Point and paired mutations of a nanobody against a DUF3572 domain-containing protein

The target is a DUF3572 domain-containing protein from Hyphomicrobiales, with the sequence: MLELRTLRRAPDIDAEAVAIDALAFIAGDQELLGRFLDLTGLRADEIRAAAGQPGFLVGVLDFVLAHEPTLVTFCQNTATEPEMIQIARDRLDGATAR

The starting binder is a nanobody, numbered sequentially along its chain: QVQLVESGGALVQPGGSLRLSCAASGFIFGTLLSRWYRQAPGKEREWVAGIRGDSGSTNYEDSVKGRFTISRDDARNTVYLQMNSLKPEDTAVYYCAKNIWIGDIAVRLYWGQGTQVTVSS

The two are predicted to dock like this:
């Protein structure tokens, strides 16, 4: 996968896909998952059901945005600009508020 | 082993229509999100449309809204992209991607091989 982030414009993004990729990122790292579960009060076996609830995906992005090393690593792994993570979060939050 | 196979790409005249399919084979525990992307020659891959596996909620990139429709057939583990009012700018290889649950915790991303759509006179 080519990395051309510095040349990217503010493109149309699938905000849900960004959040779901973030969830996969968290779930694939035992330490991140542990912190996520502690913060949210969820049990691991509740994540799939929680993913269907309004506001969950916003919470996933908020978790990533709240810790800069996590944000940087996620963005590097997905070739995504950090500002796009904030944009995705705000887009999902606006949709959820409806 | 989950594999995604796109089909339906063809040569079509401007204003025409095509329906793309993305069939998943293998055992599917559950699908969280299905997505279509496209990549024109010399350009980066760009998102086109998505559909949630749970709610069926859909989203579209602005340039395809009103022209493209994403849908699903859960019994066949297949996602479709109905493309109407096709323009030369829609010429690309179209890729299907799916986020598929592995149990209650893990989600894995799968990509198809792509199907060529060409819109030309």
């Amino acid at each position: 996968m080519l990395e051309l982030r510095t040349l990217r414009r503010a493109p149309d993004i699938d905000a849900e896909a960004v959040a779901i990729d973030a969830l996969a990122f968290i779930a694939g790292d035992q330490e991140l998952l542990g912190r996520f579960l502690d913060l949210t009060g969820l049990r691991a076996d509740e994540i799939r059901a929680a993913a269907g609830q309004p506001g969950f995906l916003v919470g996933v992005l908020d978790f990533v945005l709240a810790h800069e090393p996590t944000l940087v690593t996620f963005c590097q792994n997905t070739a995504t600009e950090p500002e796009m993570i904030q944009i995705a979060r705000d887009r999902l939050d606006g949709a959820t508020a409806r | 082993q989950v594999q995604l196979v796109e089909s339906g790409g063809a040569l079509v005249q401007p204003g025409g229509s095509l329906r793309l399919s993305c069939a998943a084979s293998g055992f599917i525990f559950g699908t969280l999100l299905s997505r279509w992307y496209r990549q024109a020659p010399g350009k980066e891959r760009e998102w086109v449309a998505g559909i949630r596996g749970d709610s069926g909620s859909t989203n579209y990139e602005d340039s395809v809204k009103g022209r493209f429709t994403i849908s699903r057939d859960d019994a066949r583990n297949t996602v479709y992209l109905q493309m109407n009012s096709l323009k030369p700018e829609d010429t690309a290889v179209y890729y299907c991607a799916k986020n598929i649950w592995i149990g209650d915790i893990a989600v894995r991303l799968y990509w198809g091989q792509g199907t060529q759509v060409t819109v030309s006179s």

All structures and effects on binding are computed predictions, not measurements.

The first mutant changes Trp101 to Tyr in CDR3, which lowers predicted affinity relative to the starting design. Neither binder can be placed on the target with confidence, so contacts cannot explain the difference. The starting design remains the reference, the best design so far, on which each new mutant is built and against which it is judged.

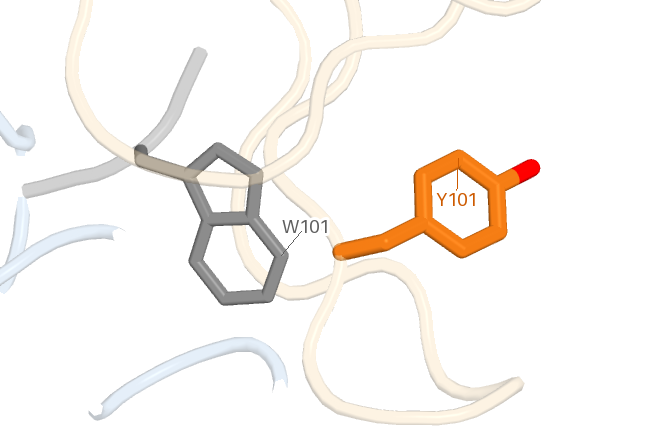
Trp101 to Tyr, with the old binder laid onto the new pose (old side chain gray, new orange; target residues are blue in close-ups, though none is near enough here). Each close-up shows one of several predicted models, with close polar atoms joined by dashes; some don't hold up in repeat predictions, and the text doesn't count them.

Carrying Phe29 to Ser in CDR1 and Ile105 to Val in CDR3, the binder is predicted to bind far better than the reference. A defined pose now emerges, in which Ser29 hydrogen-bonds to target Arg48 through both backbone and side chain, and Val105 rests against target Ala44. Serine supplies a hydroxyl that phenylalanine lacks, and valine may fit more easily against the target helix, but their contributions cannot be separated. Both mutations are carried forward.

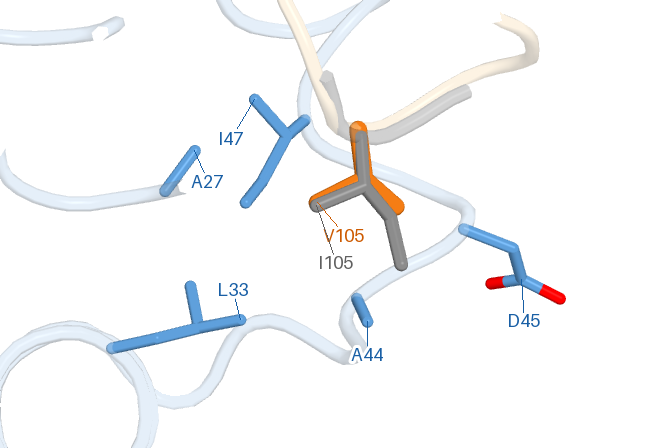
Ile105 to Val, with target Ala27, Leu33, Ala44, Asp45 and Ile47.

The modeled complex suggests that Val107 to Leu, in CDR3, tightens binding. Valine only grazes target Ile20 and Ala24, whereas leucine settles against target Leu23 and Ala24. The longer side chain probably closes a gap to this nonpolar helical surface. This mutant becomes the reference.

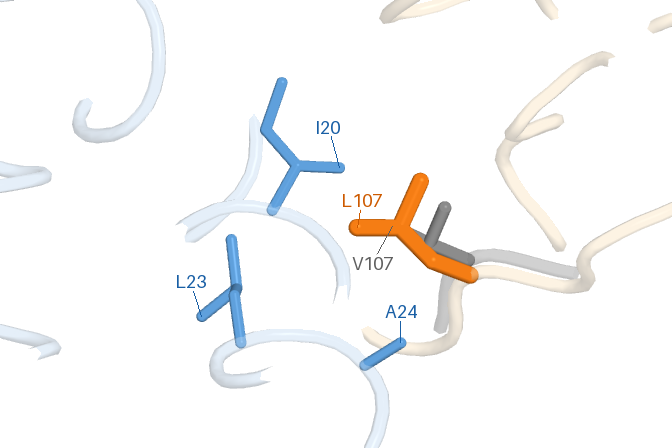
Val107 to Leu, with target Ile20, Leu23 and Ala24.

For Val105 to Leu, the model expects binding to fall. Leucine still meets target Ala44, and framework Trp47 gains contact with target Asp12, but binder Gly103 and Asp104 lose their backbone hydrogen bonds to target Arg48. The added bulk may push the neighboring stretch of CDR3 out of position. Val105 is retained.

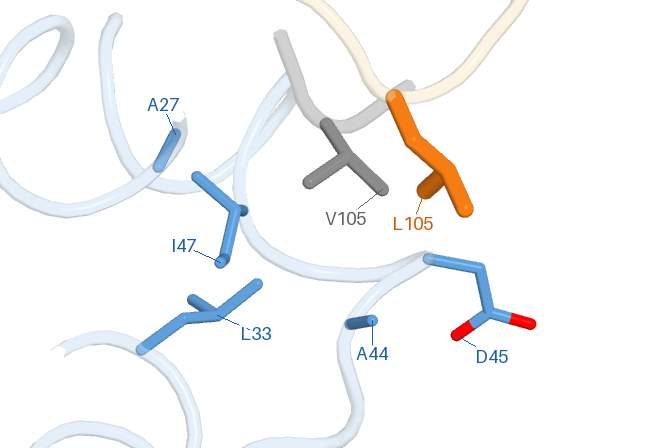
Val105 to Leu, with target Ala27, Leu33, Ala44, Asp45 and Ile47.

Following Arg35 to Thr in CDR1 and Gly103 to Ser in CDR3, the complex is predicted to be less stable. In the reference, Arg35 lies against target Ala17 and forms a salt bridge with target Asp21, while the Gly103 backbone hydrogen-bonds to target Arg48. Neither replacement keeps a lasting contact, and a new one between binder Leu32 and target Ala51 does not appear to compensate. Threonine is short and uncharged, and serine allows fewer backbone conformations than glycine, so either could be responsible. Neither is kept.

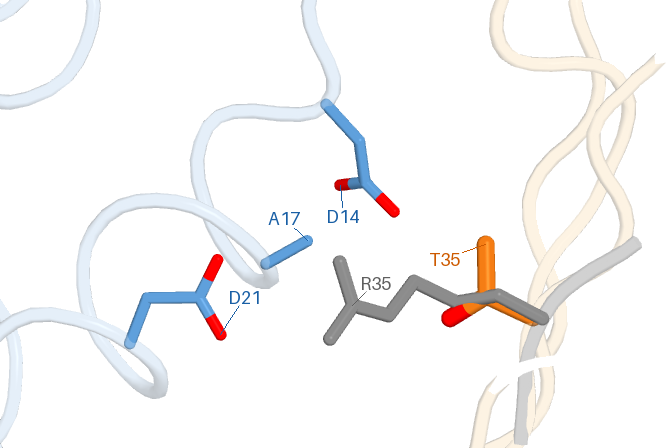
Arg35 to Thr, with target Asp14, Ala17 and Asp21.

The Leu32 to Ile mutant, altered in CDR1, loses predicted affinity. Both side chains sit against target Ile20, so the contacts do not explain the loss. Branching closer to the backbone may simply fit this site less well. Leu32 stays.

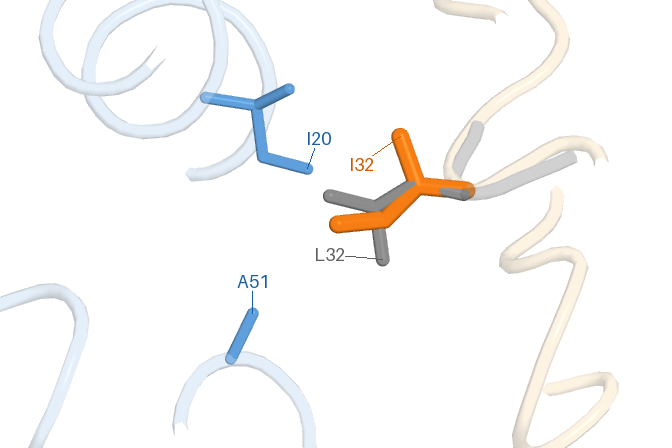
Leu32 to Ile, with target Ile20 and Ala51.

Changing Asp54 to Gly in CDR2 sharply lowers predicted affinity. The aspartate only brushes target Ala51 and Gly52, yet without it the binder has no reliable pose. Such light contact hardly accounts for the effect, and one possibility is that glycine makes the loop too flexible. The reference is unchanged.

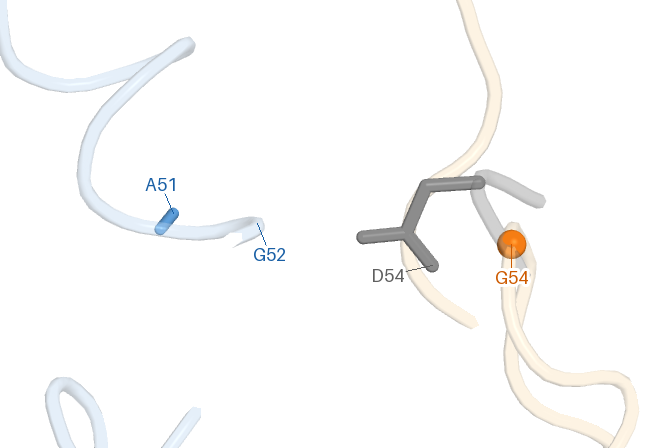
Asp54 to Gly, with target Ala51 and Gly52.

Carrying Asp104 to Thr in CDR3, the binder is expected to bind far worse than the reference. Asp104 lies against target Asp45 and makes a backbone-to-backbone hydrogen bond with target Arg48. Threonine merely skims these residues and target Ala44, and the bond from binder Gly103 to target Arg48 also disappears, although binder Leu32 gains contact with target Ala51. Since backbone bonds are lost, the aspartate probably helps set the shape of the loop. It is retained.

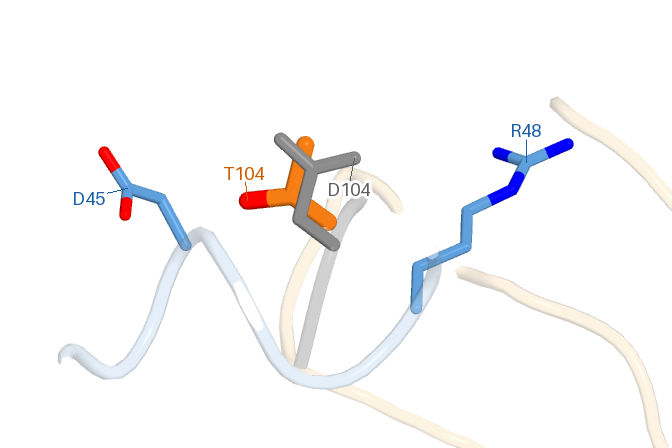
Asp104 to Thr, with target Asp45 and Arg48.

Modeling suggests that Trp101 to Asp greatly loosens binding. In the reference, the tryptophan ring spreads across target Ile47, Arg48 and Ala51, whereas the mutant cannot be placed with confidence. A small, charged side chain is unlikely to replace this broad nonpolar contact, even with a target arginine nearby. Trp101 is kept.

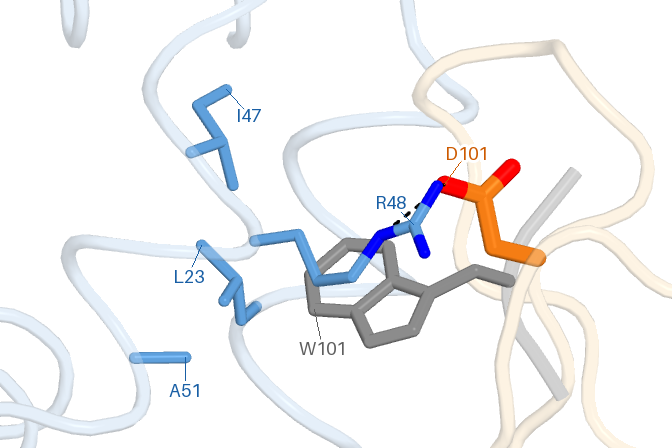
Trp101 to Asp, with target Leu23, Ile47, Arg48 and Ala51.

For Arg35 to Lys together with Leu107 to Trp, the model expects binding to fall steeply. In the reference, Arg35 pairs with target Asp21 and Leu107 fits against target Leu23 and Ala24, but the mutant has no dependable pose. Lysine keeps the charge without arginine's reach and hydrogen-bonding geometry, and tryptophan may be too large for its site. The loss cannot be assigned to either, and both are dropped.

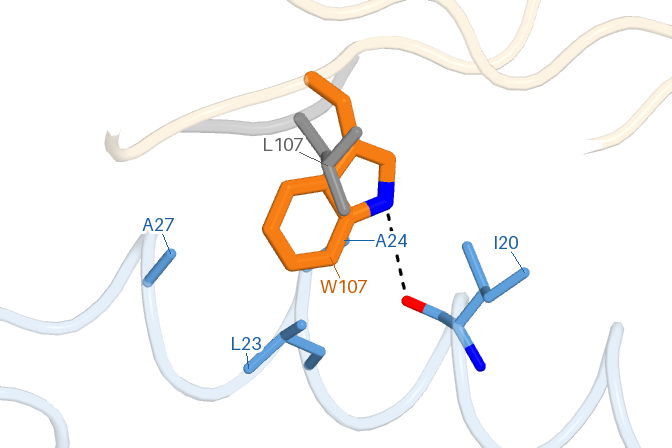
Leu107 to Trp, with target Ile20, Leu23, Ala24 and Ala27.

Following Asp104 to Glu, the modeled complex is less stable. Glutamate makes only glancing contact with target Ala44, Asp45, Ile47 and Arg48, and the backbone hydrogen bonds from binder positions 103 and 104 to target Arg48 are again lost. Keeping the negative charge thus seems insufficient, and the shorter aspartate may better support the loop. The mutation is not adopted.

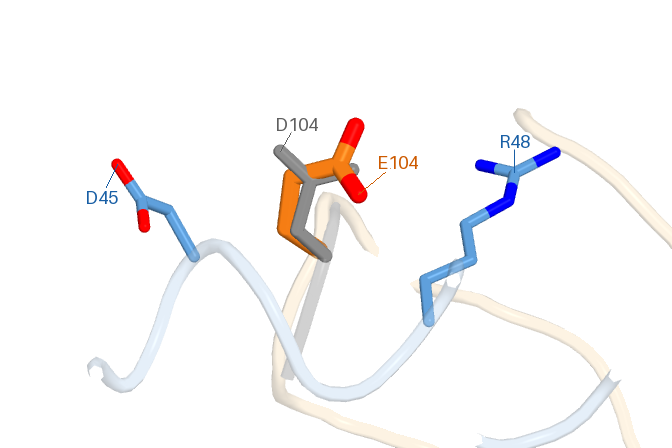
Asp104 to Glu, with target Asp45 and Arg48.

The mutant combining Leu32 to Asn and Leu107 to Phe loses a great deal of predicted affinity. Asn32 still meets target Ile20, and Phe107 reaches that residue as well as target Leu23 and Ala24. The pose shifts, however. Binder Val105 gains contact with target Asp45, but Ser29 loses a hydrogen bond to target Arg48, and binder Arg52 and Trp101 lose their hold on target Ala51. Either a polar amide on a hydrophobic patch or a bulky ring displacing the binder could be the cause. Both leucines stay.

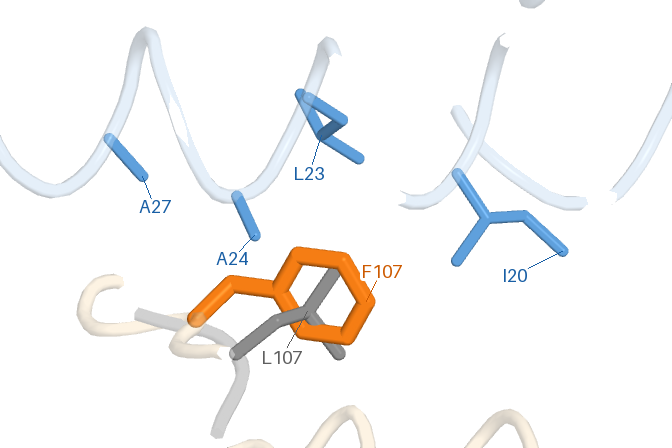
Leu107 to Phe, with target Ile20, Leu23, Ala24 and Ala27.

Changing Arg52 to Lys in CDR2 along with Trp101 to Tyr greatly lowers predicted affinity. Arg52 normally lies along target Glu16, forms a salt bridge with it and hydrogen-bonds to the backbone of target Ala51, a residue that binder Trp101 also covers. The mutant adopts a different pose, in which neither new residue engages the target steadily. Preserving charge and aromatic character is apparently not enough for this pair, and the reference stands.

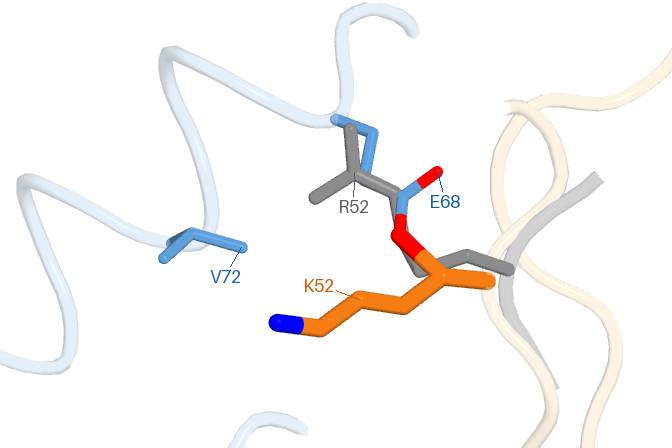
Arg52 to Lys, with the old binder laid onto the new pose and target Glu68 and Val72 drawn.

Carrying Gly30 to Pro in CDR1 and Val105 to Ile, the binder is predicted to bind far worse than the reference. Gly30 lightly touches target Arg48 and Val105 rests on target Ala44, whereas the mutant's placement is uncertain. Proline could distort the backbone beside binder Ser29, and isoleucine restores the bulkier starting residue at position 105. Their effects are not separated, and neither is kept.

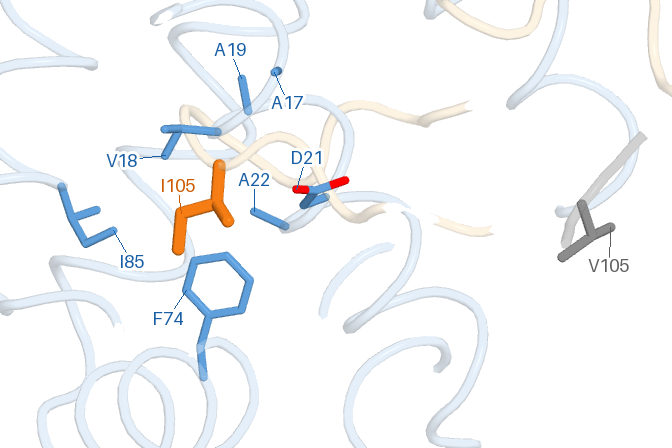
Val105 to Ile, with the mutant laid onto the earlier design's pose and target residues including Ala17, Val18, Asp21 and Phe74.

The modeled complex suggests that Asn99 to Arg, in CDR3, leaves binding about the same. Both residues contact target Ile20, and a hydrogen bond to target Asp21 becomes a salt bridge. The added charge may bring little because binder Arg35 already pairs with that aspartate. The reference keeps Asn99.

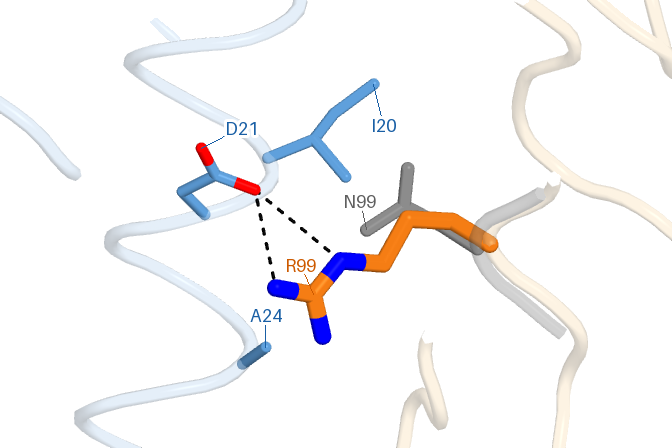
Asn99 to Arg, with target Ile20, Asp21 and Ala24.

For Leu32 to Thr, the model expects binding to fall sharply. Leucine lies against target Ile20, but with threonine no convincing pose is found. Together with the isoleucine mutant and the pair containing asparagine, this suggests that the site favors both the shape and the nonpolar character of leucine, which is retained.

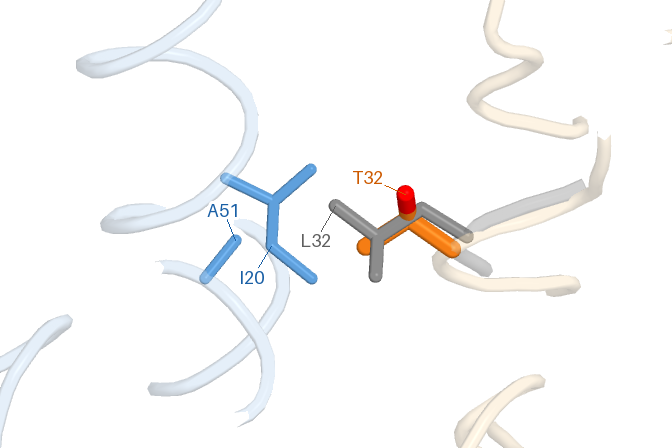
Leu32 to Thr, with target Ile20 and Ala51.

Following Arg52 to Gln in CDR2 and Leu109 to Ile in CDR3, the complex is predicted to be much less stable. Glutamine loses the arginine's links to target Glu16 and Ala51, and isoleucine loses the leucine's faint contact with target Asp21. The pose shifts, and binder Ser29 gives up a hydrogen bond to target Arg48. The missing salt bridge is a plausible cause, although neither mutation is tested alone. Both are discarded.

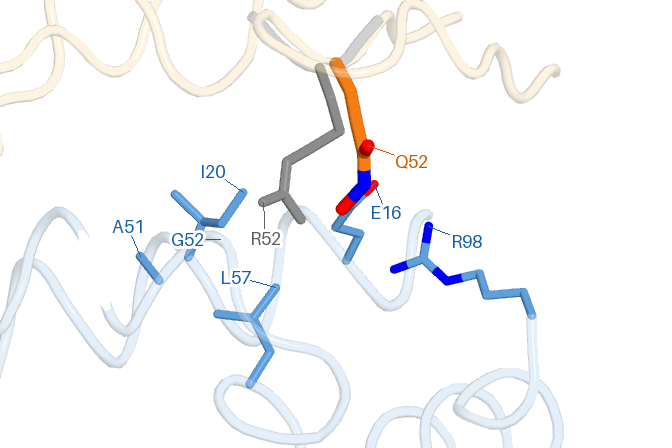
Arg52 to Gln, with target Glu16, Ile20, Ala51, Gly52, Leu57 and Arg98.

The Ala106 to Tyr mutant, altered in CDR3, gains predicted affinity. Alanine scarcely reaches target Ala27, whereas tyrosine lies against it. Binder Leu107 loses its contact with target Ala24, but the surface covered by the ring probably outweighs this. The mutant becomes the reference.

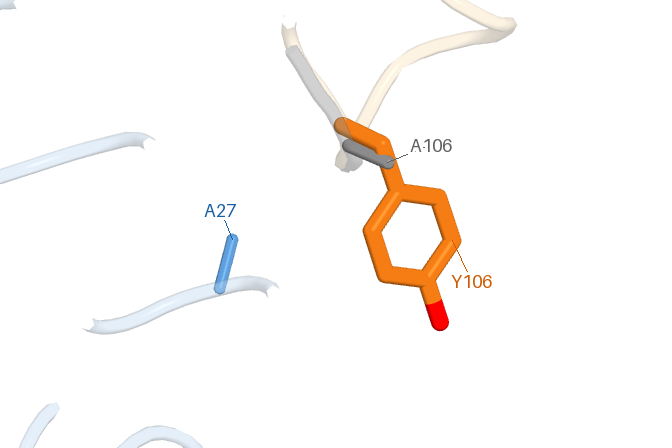
Ala106 to Tyr, with target Ala27.

Changing Asn99 to Leu greatly lowers predicted affinity. In the current reference Asn99 contacts target Ile20, and the leucine mutant cannot be positioned reliably. That contact alone does not explain the loss. Because arginine is tolerated in the earlier reference, the position may need a polar group near target Asp21. Asn99 is retained.

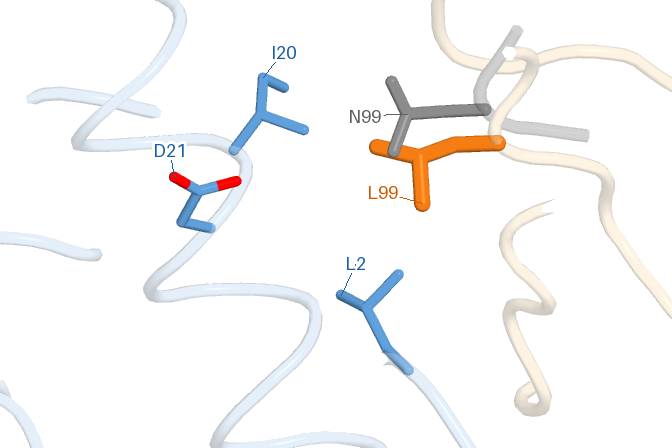
Asn99 to Leu, with target Leu2, Ile20 and Asp21.

The best design overall carries Phe29 to Ser, Ile105 to Val, Ala106 to Tyr and Val107 to Leu. It is predicted to bind far better than the starting design, and its interface is modeled with moderate confidence. Its sequence is: QVQLVESGGALVQPGGSLRLSCAASGFISGTLLSRWYRQAPGKEREWVAGIRGDSGSTNYEDSVKGRFTISRDDARNTVYLQMNSLKPEDTAVYYCAKNIWIGDVYLRLYWGQGTQVTVSS

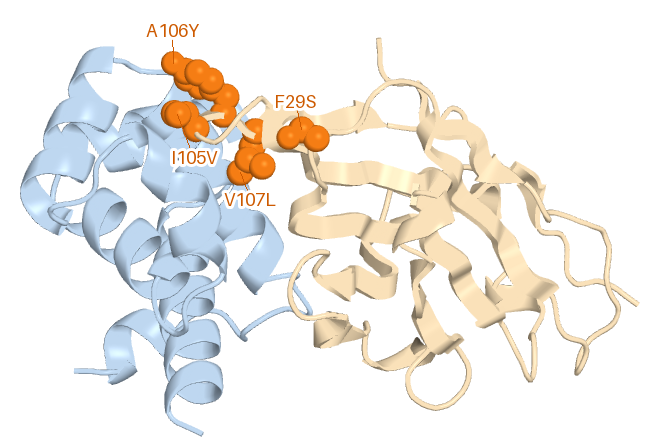
The whole final complex, with the target pale blue, the binder pale orange and side chains that differ from the start as orange spheres.

Against this target, the predictions favor a binder that covers the nonpolar helical surface with closely fitted side chains. These are leucine at binder position 32 against target Ile20 and Ala51, tryptophan at 101 across target Ile47, Arg48 and Ala51, and a compact valine at 105 against target Ala44. Added size helps at 106 and 107, where tyrosine reaches target Ala27 and leucine reaches target Leu23. Binder Leu33 and framework Trp47, Glu61 and Asp62 also contact the target, but their preferences are untested.

Among polar contacts, the predictions favor arginines at binder positions 35 and 52, paired with target Asp21 and Glu16, although the evidence comes from double mutants. They also favor hydrogen bonds to target Arg48 from binder Ser29 and the backbones of Gly103 and Asp104, along with a polar residue at 99. The binder changes to avoid are extra bulk at 105, glycine at 54, leucine at 99 and, less certainly, proline at 30 or aromatic rings at 107. Even conservative replacements of Leu32, Trp101 or Asp104 weaken predicted binding.